The target is a gammaproteobacterial ribosome hibernation-promoting factor of the HPF/YfiA family, and the binder is a 123-residue nanobody.

Target sequence: MDVTDALRDYVGEKLSRLERHFDKITNVQVIMEVEKLKQKIEATLRIAGGEIVANAEHEDMYAAIDLLIDKLDRQ

Starting nanobody: QVQLVESGGGLVQAGGSLRLSCAASESLSSFSSIGWFRQAPGPEREFVATIAWSLNIEYYRNSVKGRFTISRDNAKNTVYLQMNNMKPEDTAVYYCAARGPRDRGSGPSYKYWGQGTQVTVSS

Folding the sequences together gives this model.
Amino acid sequence: MDVTDALRDYVGEKLSRLERHFDKITNVQVIMEVEKLKQKIEATLRIAGGEIVANAEHEDMYAAIDLLIDKLDRQ
Amino acid sequence: QVQLVESGGGLVQAGGSLRLSCAASESLSSFSSIGWFRQAPGPEREFVATIAWSLNIEYYRNSVKGRFTISRDNAKNTVYLQMNNMKPEDTAVYYCAARGPRDRGSGPSYKYWGQGTQVTVSS
Repeated sequence: MDVTDALRDYVGEKLSRLERHFDKITNVQVIMEVEKLKQKIEATLRIAGGEIVANAEHEDMYAAIDLLIDKLDRQ
Repeated sequence: QVQLVESGGGLVQAGGSLRLSCAASESLSSFSSIGWFRQAPGPEREFVATIAWSLNIEYYRNSVKGRFTISRDNAKNTVYLQMNNMKPEDTAVYYCAARGPRDRGSGPSYKYWGQGTQVTVSS
């Protein structure tokens, strides 16, 4: 696993800034997968009224995280 | 001064379950993140699951998705790892580790570690 504390901190920072877009986030689960050719991330946000799931992949994990945040931001 | 004490390890057959506990010597609110890492026979320690104080974000490695659940009991200063449908690949020494807000200037390193508890999954 090539996941670092810095990557998790980056995810946390981006999600905290995004929190204003959603009512009452009650739980967030983040799954990270590191492969030589692909870096994958999935997030599940439990909110009032439902659940939002997004995922992304890229050669670089920071880029995968940015793509994920963009997808969540569009919702 | 911060102490983390793991318990709950042992021998389990494949498909079985164990719950690990990590008792902290101070309030869990003192940590920005706390969770579990493991080291199998071999050189690398790997991330398993952590829970961040902010937003209660749970992080999991992909190989434990749907099988392991991290949780906390703030009244008992204890973090748990519920491990279900265990596989031989889960065999490792499991360590509790924590980061505190007091270390915000030192970057994202885990500074507090327990001594580890052995988990062995037989087929």

All structures and binding outcomes here are computer predictions, not measurements. Numbering is sequential along each chain, and residues belong to the binder unless marked as the target's.

The nanobody lies along a target strand, pairing the backbones of E58, Y60 and N62 with target V28, V30 and M32. In CDR2, L55 and Y59 rest against a target helix. R99 in CDR3 forms a salt bridge with target D9, and framework K65 forms another with target E42. Each round modifies the baseline, the best design so far.

Problem 1. What would you expect from L55→Y with P108→L?

Solution. Expect weaker binding. Y55 gains a hydrogen bond to target E19 but gives up leucine's packing against target L15, perhaps a poor exchange for a nonpolar contact. L108, in CDR3, only grazes the target. Either change could be responsible, and both are dropped.

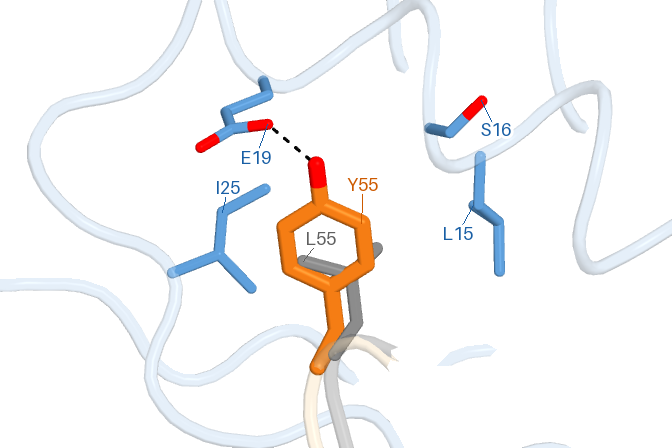
L55→Y beside target L15, S16 and E19, with the old side chain gray, the new one orange and target residues blue. Each close-up shows one of several predicted models, with close polar atoms joined by dashes; the description keeps to bonds found in a majority of the models.

Problem 2. Does Y110→F with K111→A weaken binding?

Solution. No, it strengthens predicted binding, and both changes enter the baseline. In CDR3, F110 lies against target D5 as tyrosine did, while neither residue at 111 makes a lasting contact. Y60 gains packing on target Q29, but Y60 and N62 lose their backbone bonds to target M32. These contacts do not explain the gain.

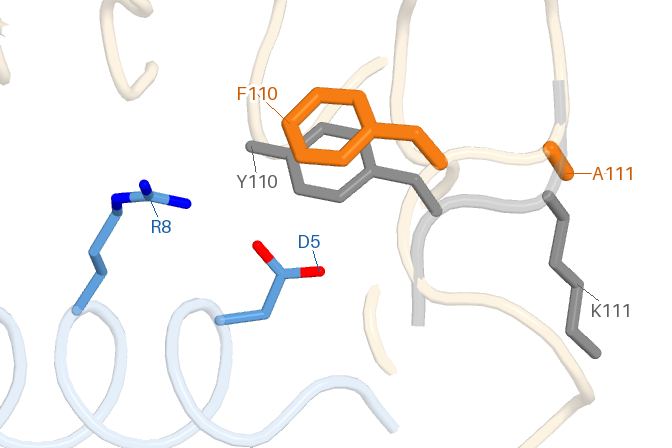
Y110→F and K111→A with target D5 and R8.

Problem 3. After S109→R and F110→Y, does the binder attach better?

Solution. No, it is predicted to attach less well, so the baseline stays. S109 hydrogen-bonds to target D5 and the backbone of target D2, whereas arginine only brushes them despite its opposite charge. Y110 still meets target D5. The lost bonds may matter, but so may the restored tyrosine hydroxyl.

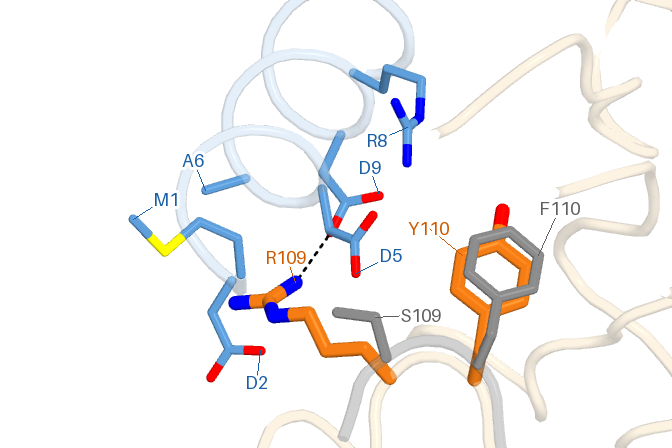
S109→R and F110→Y near target D2, D5 and R8.

Problem 4. Would N56→T make the nanobody bind any differently?

Solution. Yes, more weakly in the prediction, and N56 stays. This CDR2 asparagine skims target T26, N27 and V28. With threonine, the backbone bonds to target N27, and the pairing with target M32 returns. The contacts look richer and leave the decline unexplained.

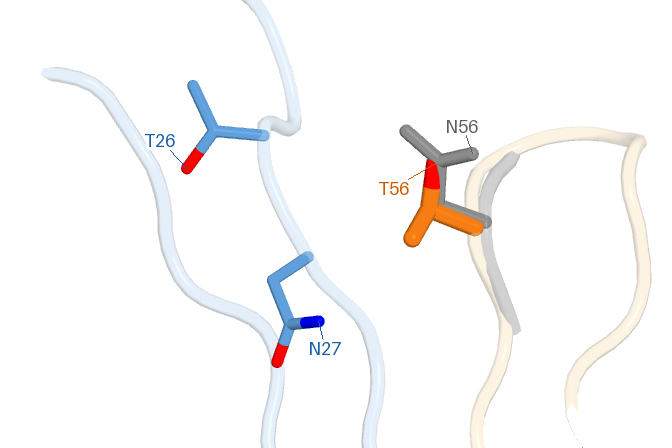
N56→T beside target T26 and N27.

Problem 5. Does the variant with L55→I and S109→T bind more tightly than the baseline?

Solution. No, it is modelled to bind less tightly and is set aside. I55 keeps target L15 but loses target E19, and T109 lacks serine's hydrogen bonds. Both new side chains branch next to the backbone, which may hinder their fit despite similar chemistry.

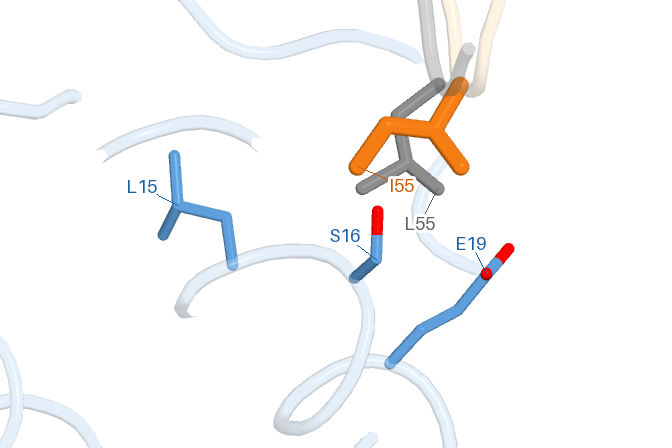
L55→I with target L15, S16 and E19.

Problem 6. Is L55→Y with R99→I affinity-enhancing, affinity-reducing or neutral?

Solution. Strongly affinity-reducing, by prediction, so neither is kept. Y55 again leaves target L15, and uncharged I99 cannot form the salt bridge to target D9. The drop is larger than in round 1, hinting that the charge matters, although the backgrounds differ.

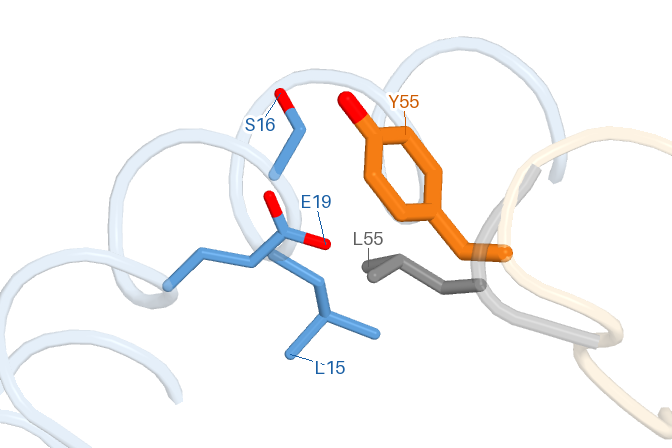
L55→Y against target L15, S16 and E19.

Problem 7. What would you expect from E58→T?

Solution. Expect much weaker binding, so E58 stays. Threonine preserves the backbone pairing with target V28 and V30 but loses the hydrogen bonds to target N27 and Q29. It is probably too short to reach those amides as glutamate does. N62 also loses its hydrogen bond to target E33.

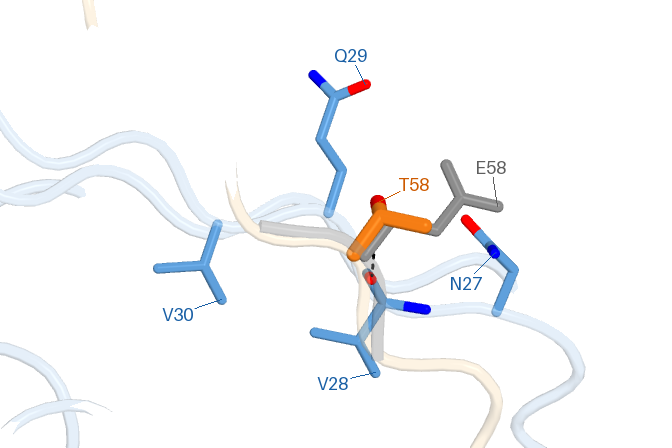
E58→T along target N27, V28, Q29 and V30.

Problem 8. Does L55→T with S109→I weaken binding?

Solution. Yes, computed binding falls, and the baseline holds. The smaller T55 no longer packs against target L15 or E19, and I109 has no hydroxyl to bond with target D2 or D5. Either loss could account for the result.

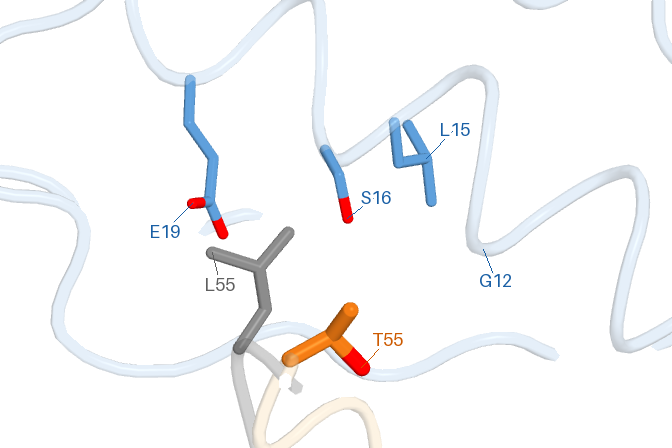
L55→T near target G12, L15, S16 and E19.

Problem 9. After I57→L and Y59→L, does the binder attach better?

Solution. No, it is predicted to attach about as before, and neither is adopted. L59 retains packing on target R8 and V30 but loses target V11 and the hydrogen bond to the target R8 backbone. Meanwhile L57 reaches target V30, and L55 adds target I25 and V28. Gains and losses within CDR2 may cancel.

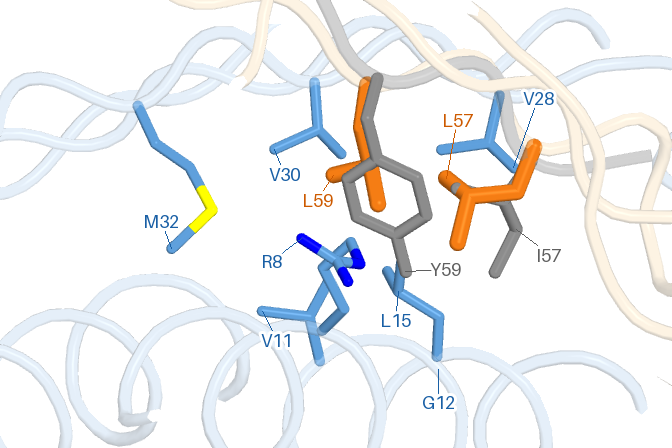
I57→L and Y59→L among target R8, V11, L15, V28 and V30.

Problem 10. Would I57→T make the nanobody bind any differently?

Solution. Yes, more strongly in the prediction, and T57 joins the baseline. It keeps target V28 but releases target L15, while L55 gains target I25 and both Y60 and N62 recover their backbone bonds to target M32. A smaller side chain that suits strands may let this segment settle more closely.

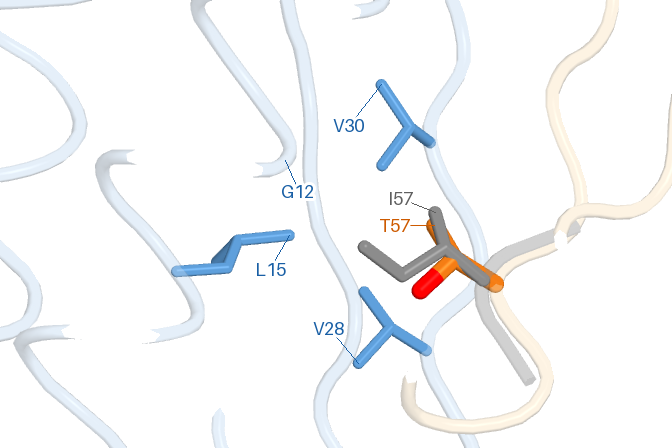
I57→T with target L15, V28 and V30.

Problem 11. Does the variant with N56→M and Y59→A bind more tightly than the baseline?

Solution. No, it is modelled to bind far less tightly and is discarded. Its placement is too uncertain to read new contacts. In the baseline, N56 bonds to the backbone of target T26, and Y59 lies across target R8, V11 and V30. Removing both the amide and the ring plausibly costs these interactions.

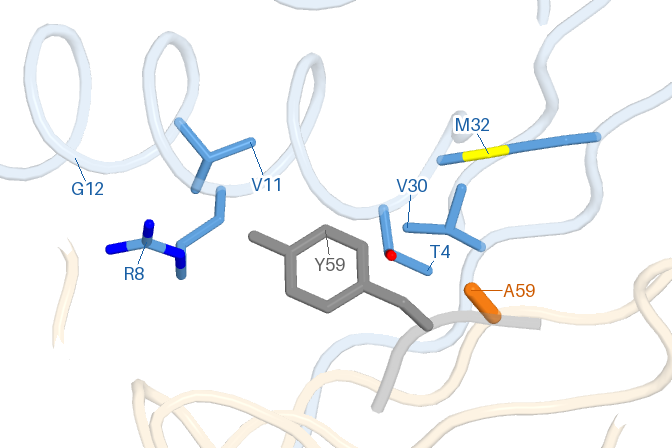
Y59→A with target R8, V11, V30 and M32.

Problem 12. Is L55→N with N56→R affinity-enhancing, affinity-reducing or neutral?

Solution. It is predicted to be strongly affinity-reducing, and both are dropped. Polar N55 gives up leucine's packing on target L15, E19 and I25, while R56 loses the hydrogen bonds to target T26 and N27. CDR2 appears to loosen from helix and strand together.

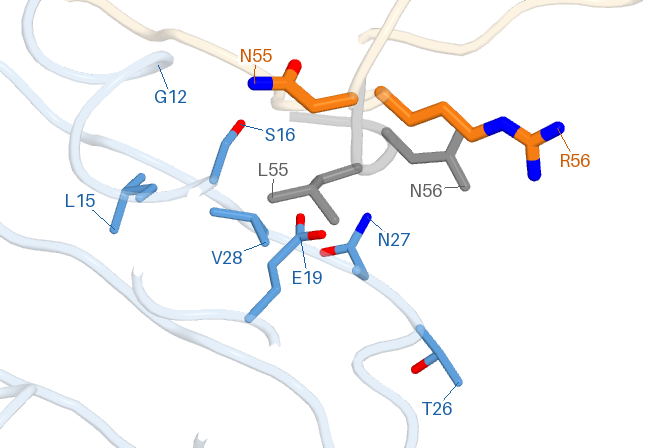
L55→N and N56→R near target L15, E19, T26 and N27.

Problem 13. What would you expect from P108→G?

Solution. Expect roughly unchanged binding, so P108 remains. Proline has no persistent target contact, and glycine only brushes target D5. Added flexibility seems to matter little at this edge of the interface.

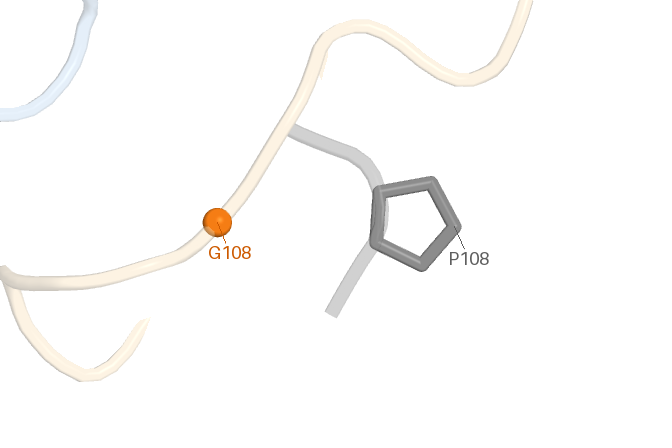
P108→G with the old binder overlaid on the new pose and no target residue near enough to draw.

Problem 14. Does R99→K with S109→G weaken binding?

Solution. No, it strengthens predicted binding, and both are carried forward. K99 forms salt bridges with target D5 and D9, where arginine bridged only the latter. In this baseline S109 merely grazes target D5, as glycine does, so there may be little to lose. The extra bridge is a plausible cause, but neither change is tested alone.

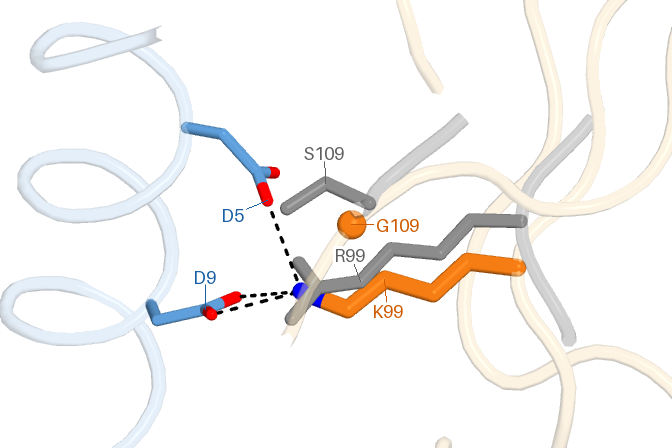
R99→K and S109→G beside target D5 and D9.

Problem 15. After E58→R, does the binder attach better?

Solution. No, it is predicted to attach far less well, and E58 is retained. Arginine keeps the backbone pairing and a bond to target N27 but loses both bonding and packing with target Q29. N56 also loses its backbone bond to target N27. Round 7 likewise loses target Q29, suggesting that glutamate's fit there matters.

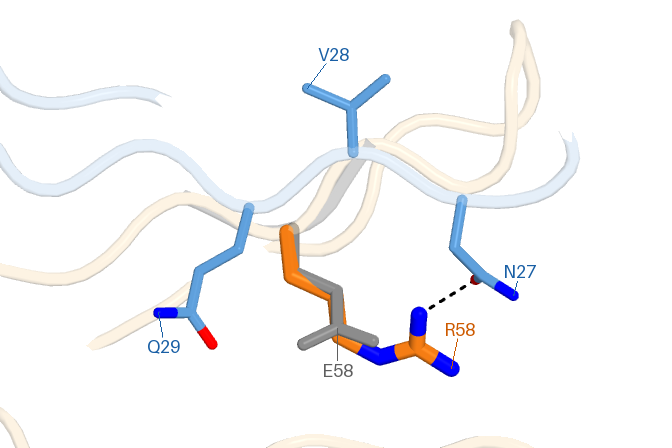
E58→R with target N27, V28 and Q29.

Problem 16. Would Y59→E with F110→L make the nanobody bind any differently?

Solution. Yes, more weakly in the prediction, so the baseline stands. E59 packs against target R8, V30 and M32 but loses target V11 and tyrosine's bonds to the backbones of target R8 and G12. L110 falls out of contact with target D5. The broad face of either ring may be hard to replace.

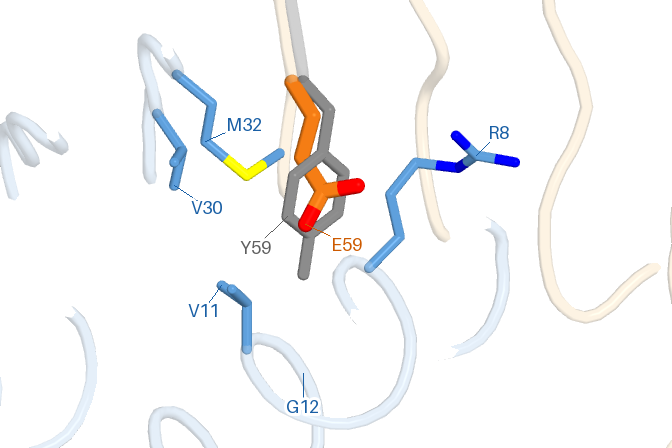
Y59→E among target R8, V11, G12, V30 and M32.

Problem 17. Does the variant with T57→I and P108→G bind more tightly than the baseline?

Solution. No, it is modelled to bind less tightly and is not kept. I57 regains target L15, but Y60 and N62 lose their backbone bonds to target M32, and G108 only skims the target. Rounds 10 and 13 point to isoleucine as the likelier cause.

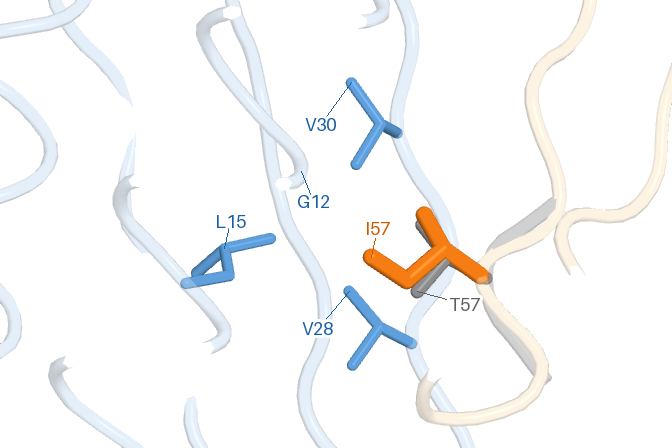
T57→I with target L15, V28 and V30.

The best design overall comes from round 14. It carries I57→T, R99→K, S109→G, Y110→F and K111→A, and is predicted to bind far better than the start, with a confidently modelled interface.

Final nanobody: QVQLVESGGGLVQAGGSLRLSCAASESLSSFSSIGWFRQAPGPEREFVATIAWSLNTEYYRNSVKGRFTISRDNAKNTVYLQMNNMKPEDTAVYYCAAKGPRDRGSGPGFAYWGQGTQVTVSS

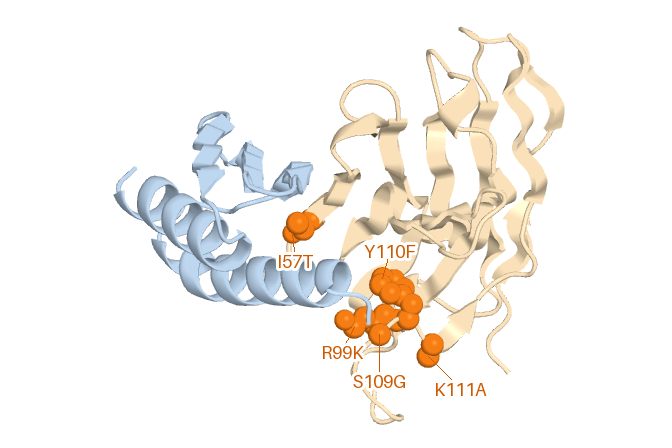
The whole final complex, with the target pale blue, the binder pale orange and side chains that differ from the start as orange spheres.

The predictions favor a binder that pairs its backbone with target V28, V30 and M32 and supports that pairing with well-matched side chains. Along the strand, they favor glutamate at 58 for target N27 and Q29, compact threonine at 57, and asparagine at 56. Toward the helix, they favor leucine at 55, tyrosine at 59 and a positive charge at 99 facing target D5 and D9. Leucine at 59 is tolerated alongside L57. K99 and F110 belong to favorable pairs, though neither is isolated. Framework F47, Y60, N62 and K65 also carry the interface but are never varied.

The changes to avoid are threonine or arginine at 58 and, on the evidence of paired changes, replacing L55, making 59 tiny or acidic, or removing the charge at 99. An added hydrogen bond does not by itself ensure better predicted binding.